The target was a universal stress protein from Halobacteria.

Target sequence: MQRGLVVVDKTDAHRGLIREAAEHAVGADAELVLFTTMTREEFESNAETLETIGSVENVSYDSDTALDAAANDVREFAADLLPAGVDVDVVARATDDDERADAVLDLASERDCDHVFVLGRRRSPTGKALFGDIAQRIALNFDGYVTLATS

Starting minibinder sequence: SPMEEYAERLKARIIEVAREVREAEKNGDEEKARELYRELSELLSEYRKVSSGSQFLELLRILYDILTQ

All structures and binding effects described here were computed rather than measured, and may be mistaken.

The first mutant changed S to A at position 41, in the binder's second helix, and retained the predicted affinity of the starting sequence. Serine had rested against target I53; alanine kept that contact and also reached target E57. The hydroxyl therefore seemed dispensable, but its removal brought no advantage, and the starting sequence remained the working design.

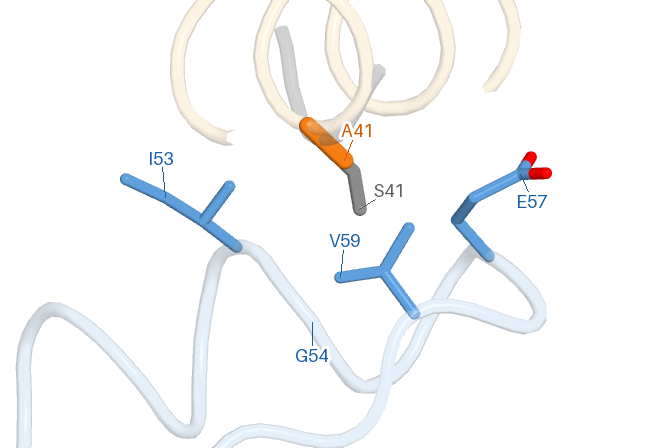
S to A at position 41 beside target I53 and E57, with the old side chain gray, the new one orange and target residues blue. Only one of the repeated predictions is pictured each time, with dashes for its possible hydrogen bonds; the description keeps to bonds found in a majority of the models.

In silico, a mutant combining E to T at position 42, G to E at position 53 and L to I at position 60 fell far below the working design in affinity. It could not be placed reliably on the target. Previously, binder E42 had lacked a steady partner, while in the third helix G53 had formed a backbone hydrogen bond with target E76 and L60 had lain against target N46 and L50. A glutamate near E76 may have been repelled, although the three effects could not be separated.

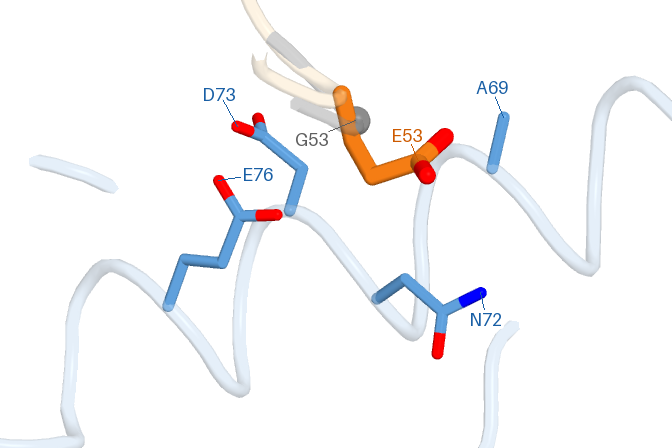
G to E at position 53, with target A69, N72, D73 and E76.

Binding was evaluated for G to K at position 53 alone, which was predicted to hurt it severely. No dependable complex emerged, even though lysine might have complemented the acidic target D73 and E76. This suggested that size mattered more than charge where the binder's backbone approached the target so closely.

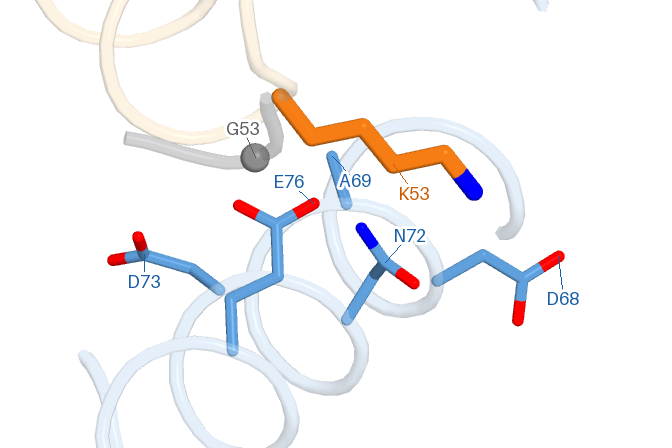
G to K at position 53, with target D68, A69, N72, D73 and E76.

With S to N at position 45, predicted affinity stayed level with the working design. This second-helix serine had made a backbone hydrogen bond to target Y61, and asparagine both hydrogen-bonded to that tyrosine and leaned against it. Keeping the same partner plausibly explained the neutral result, and the substitution was not adopted.

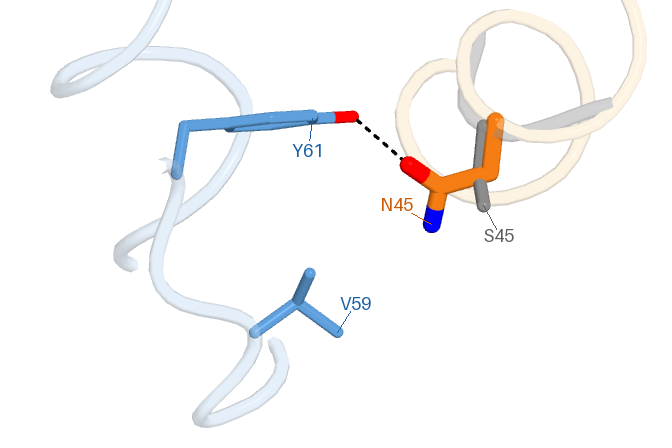
S to N at position 45, near target V59 and Y61.

Computed affinity declined sharply for the mutant with E to M at position 42, L to V at position 63 and L to Q at position 67. Binder position 42 still had no stable contact, and V63 settled against target T49, which leucine had only grazed. Binder L67, however, had been seated on target I53, whereas glutamine merely brushed that residue and its neighbors. Loss of this nonpolar contact was a possible cause, though not an isolated one.

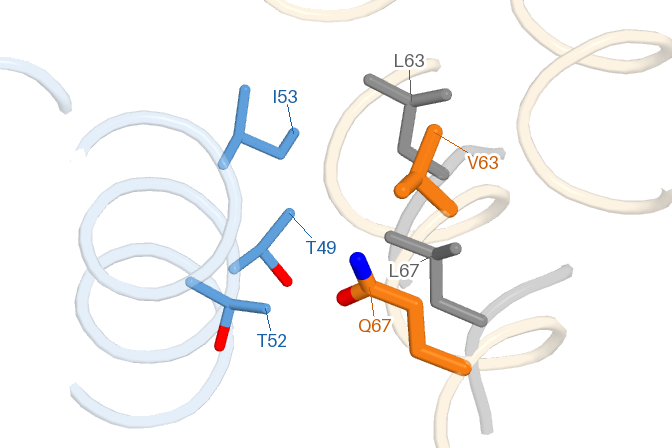
L to V at position 63 and L to Q at position 67, with target T49, T52 and I53.

Binding was next modelled for R to Q at position 38, L to T at position 44 and R to P at position 61, which together hurt it greatly. Binder Q38 lost arginine's glancing contact with target V56, T44 exchanged leucine's packing against target I53 and Y61 for a hydrogen bond to E57, and P61 skimmed target T49. The binder shifted, drawing its Y37 off target T52 and its L40 and S41 off target I53. Either a polar residue in the hydrophobic patch or a proline within the third helix could have contributed.

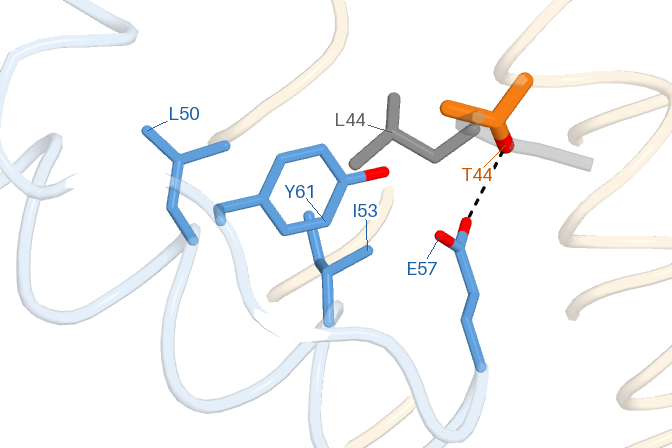
L to T at position 44, among target L50, I53, E57 and Y61.

For R to Y at position 48, F to I at position 56 and L to Y at position 60, predicted affinity was much diminished. Binder R48 and F56 had both contacted target T65, and L60 had met target N46 and L50. The mutant gave no trustworthy bound arrangement, so there were no new contacts from which to apportion the loss.

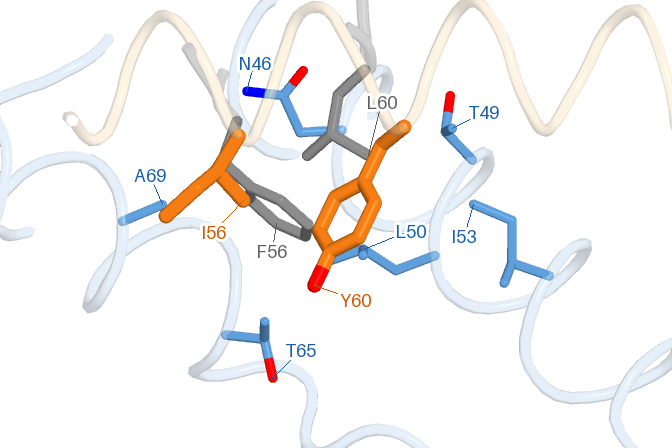
L to Y at position 60 and F to I at position 56, with target N46, L50, T65 and A69.

In silico, the single substitution of L to Y at position 40 lowered affinity steeply. Leucine had pressed against target I53 from the second helix, and with tyrosine the binder's placement became uncertain. The larger, rigid ring and its hydroxyl probably could not be accommodated in a space suited to an aliphatic side chain.

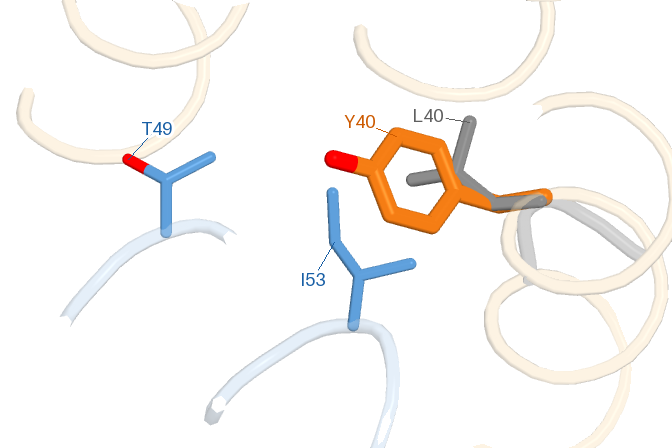
L to Y at position 40 near target T49 and I53, with the mutant superimposed on the working design's pose.

Evaluation of L to V at position 44 indicated that it neither helped nor hurt predicted binding. Valine kept the contact with target I53 but no longer reached Y61, and binder L67 also lost its hold on I53. A smaller hydrophobic residue thus appeared sufficient here, but the working design kept its leucine.

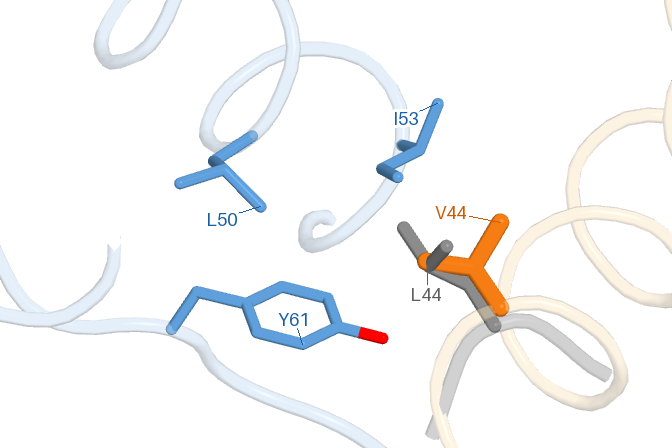
L to V at position 44, with target L50, I53 and Y61.

The mutant carrying E to I at position 42, L to Y at position 60 and L to M at position 67 had far lower predicted affinity than the working design. Binder I42 stayed out of the interface, Y60 left target N46 and hydrogen-bonded to E57 and Y61, and M67 lay on target V56 instead of I53. The binder moved, gaining a salt bridge from its R48 to target E57 while its Y37 lost target T52 and its L40 and S41 lost I53. The new polar interactions apparently did not repay the lost packing.

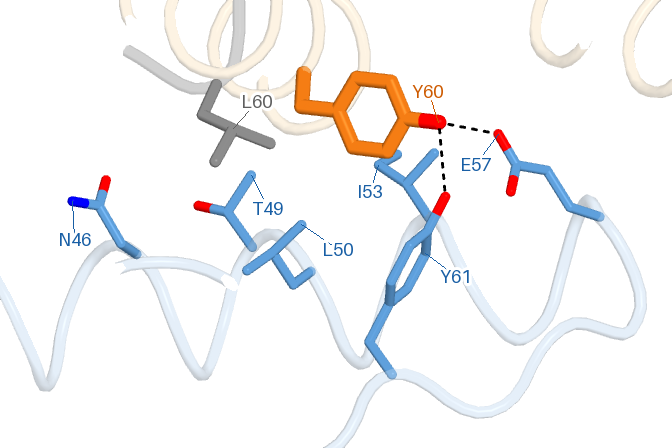
L to Y at position 60, with target N46, L50, I53, E57 and Y61.

With S to F at position 41, S to F at position 45 and R to Q at position 48, computed affinity was on par with the working design. Binder F41 spread over target I53, G54, V59 and Y61, and binder L57 gained target M38. Conversely, F45 lacked the backbone hydrogen bond to target Y61, and Q48 made only faint contact with target Y61 and T65. Gains and losses may have cancelled, and none of these substitutions was carried forward.

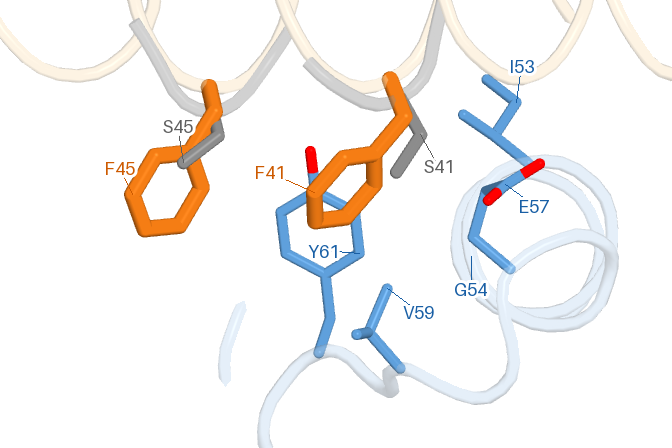
S to F at positions 41 and 45, with target I53, G54, V59 and Y61.

Binding was assessed for E to Q at position 25, G to A at position 53 and R to K at position 61, which were predicted to weaken it greatly. Position 25, in the binder's first helix, remained without a steady partner. Binder A53 met target A69 and N72 in place of glycine's backbone bond to E76, and K61 gained a hydrogen bond to target N46. The binder again shifted, losing second-helix contacts with target T52 and I53. Even a methyl group may have been too much at position 53, although alanine was not tested alone.

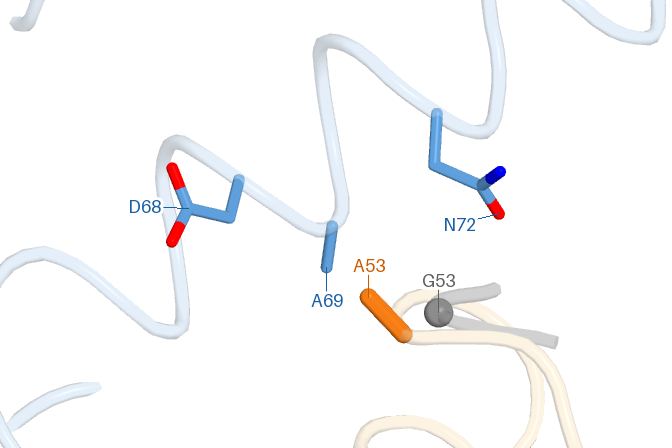
G to A at position 53 near target D68, A69 and N72, with the old binder superimposed on the new pose.

Predicted affinity was heavily diminished by S to A at position 52, S to L at position 54 and L to F at position 67. Binder S52, in a loop, had lightly touched target E76; S54 had skirted target K10, D73 and E76; and L67 had rested on target I53. No credible binding mode was found for the mutant. Leucine beside charged residues or added bulk against I53 might have been responsible, but the cause remained unresolved.

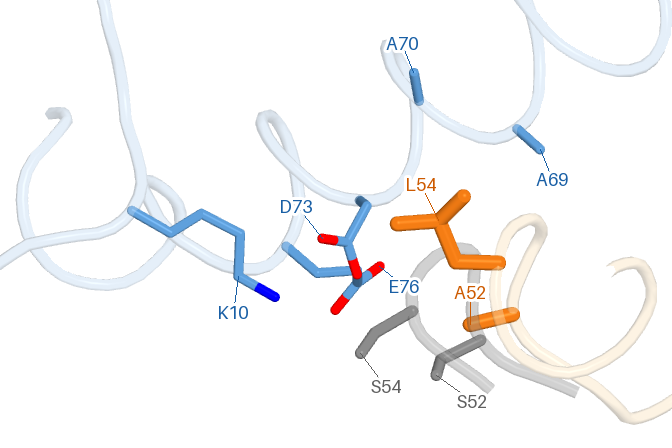
S to L at position 54 and S to A at position 52, with target K10, D73 and E76.

In silico, the combination of R to I at position 38, S to G at position 45 and L to M at position 60 reduced affinity relative to the working design. Binder I38 engaged target V56 and E57, R34 gained target V56, and M60 added target T49 to leucine's former partners. Binder G45, however, lost the backbone hydrogen bond to target Y61. That loss, or glycine's tendency to loosen a helix, may have outweighed the extra packing.

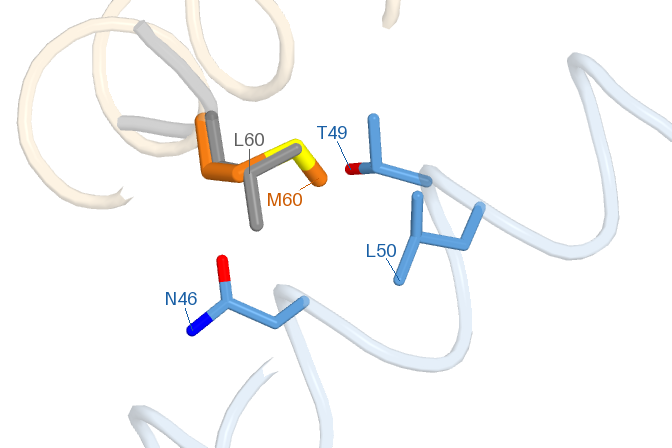
L to M at position 60, with target N46, T49 and L50.

Binding was evaluated for Y to M at position 37, which left the prediction essentially unchanged. Tyrosine had covered target T52, I53 and V56 from the second helix, and methionine preserved the contacts with I53 and V56. These hydrophobic partners seemed to matter more than the aromatic ring itself. The working design retained tyrosine.

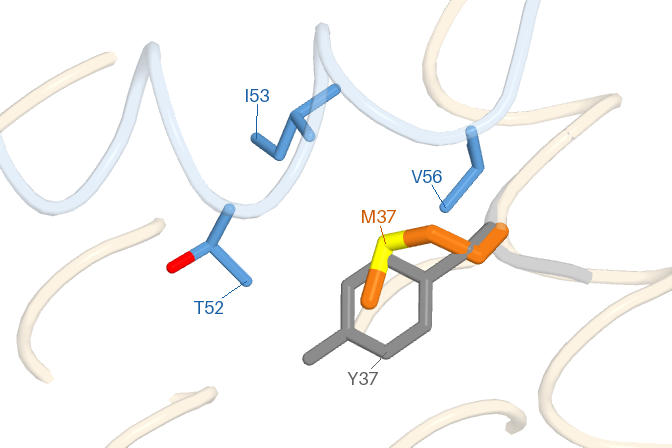
Y to M at position 37, with target T52, I53 and V56.

For L to M at position 57, predicted affinity dropped far below that of the working design. Leucine had fitted from the third helix against target A66, A69 and A70, whereas methionine kept only A69 and A70. The contact change was small for so large a penalty, but it suggested that this alanine-lined surface needed leucine's branched shape as well as its hydrophobicity.

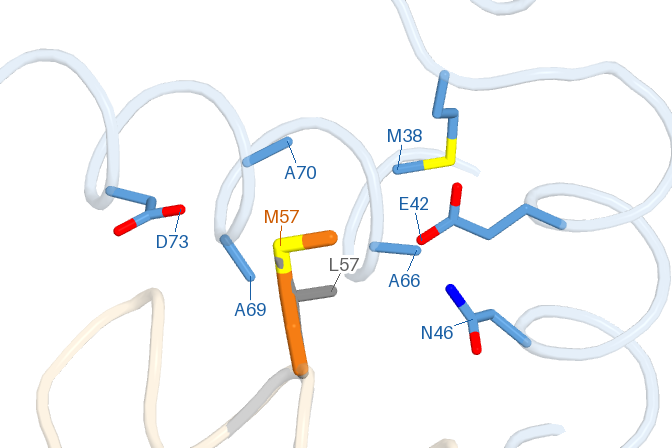
L to M at position 57, with target M38, A66, A69 and A70.

The mutant with S to A at position 45, R to F at position 48 and S to A at position 54 improved on the working design in computed affinity. The substituted positions kept their partners: A45 made the backbone hydrogen bond to target Y61, F48 lay on target T65, and A54 remained at the fringe of target K10, D73 and E76. Binder F56 additionally reached target A69. Phenylalanine may have offered better nonpolar packing, and the alanines may have stabilized their helices, but no substitution could be credited individually. All three entered the working design.

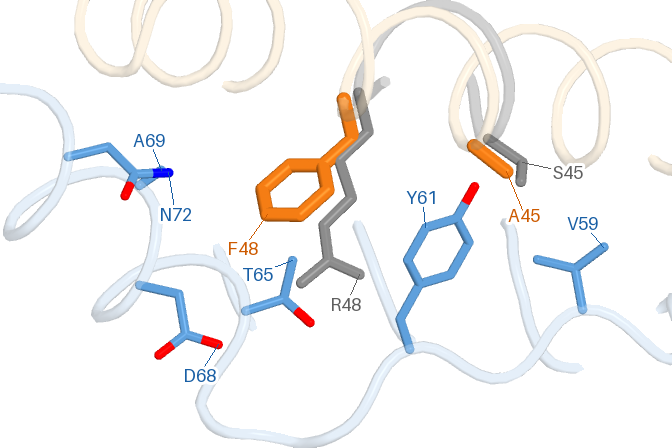
R to F at position 48 and S to A at position 45, with target Y61, T65 and A69.

On this new background, Y to H at position 64 neither helped nor hurt predicted binding. Tyrosine, in the third helix, had leaned on target S45, while histidine hydrogen-bonded to target S45 and T49. Trading packing for polar contacts appeared to be an even exchange, and histidine was not retained.

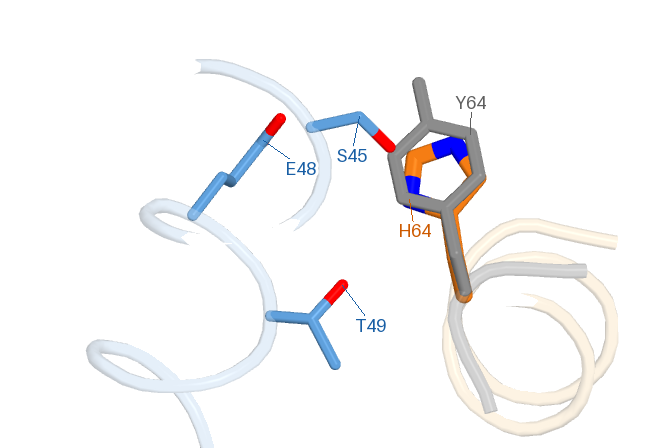
Y to H at position 64, with target S45, E48 and T49.

With Y to R at position 64, predicted affinity rose above that of the working design. Arginine replaced tyrosine's packing against target S45 with a hydrogen bond. Because histidine had also bonded to S45 without benefit, this contact alone did not explain the gain. The positive charge may have complemented the acidic target surface, including nearby E48, although no salt bridge was seen. The substitution was kept.

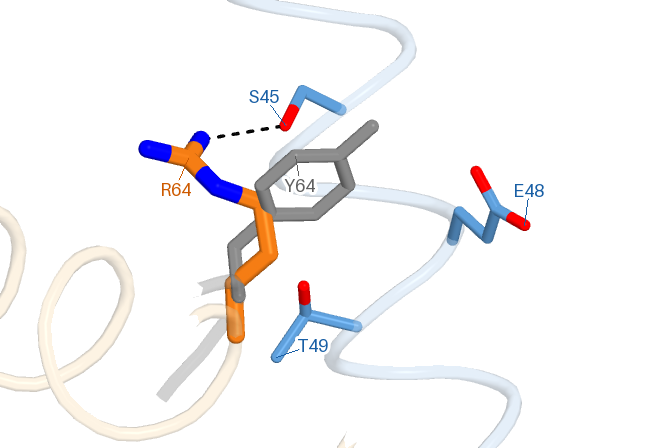
Y to R at position 64, with target S45, E48 and T49.

This mutant was the best design overall, with a confidently modelled interface and better predicted binding than the start. It carried S to A at position 45, R to F at position 48, S to A at position 54 and Y to R at position 64.

Final sequence: SPMEEYAERLKARIIEVAREVREAEKNGDEEKARELYRELSELLAEYFKVSSGAQFLELLRILRDILTQ

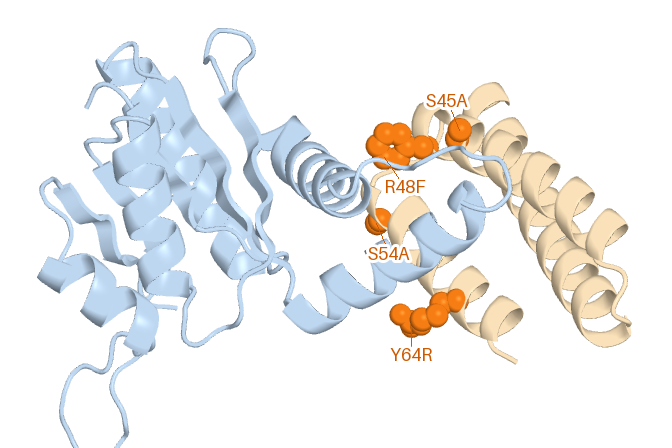
The whole final complex, with the target pale blue, the binder pale orange and side chains that differ from the start as orange spheres.

Taken together, the predictions favored a binder whose second and third helices surrounded target I53 with largely nonpolar side chains, supplied by Y37, L40, L44, L63 and L67 alongside S41. Methionine was tolerated at binder position 37, valine at 44, and alanine or, in combination, phenylalanine at 41. Farther along the interface, they favored binder F48 and F56 against target T65 and A69, leucine at 57 on target A66, A69 and A70, and leucine at 60 against target N46 and L50, although position 60 was only ever varied with others. The preferred polar contacts came from a residue at 45, such as alanine, that preserved the backbone bond to target Y61, from glycine at 53 beside target E76, and from arginine at 64 reaching target S45.

The predictions argued most directly against tyrosine at binder position 40, lysine at 53 and methionine at 57. Combined substitutions also cautioned, less conclusively, against other side chains at 53, polar residues at 44, replacement of L60 or L67, and introducing proline or glycine within the contacting helices. Additional hydrogen bonds were not favored when they came at the cost of the second helix's packing against target T52 and I53.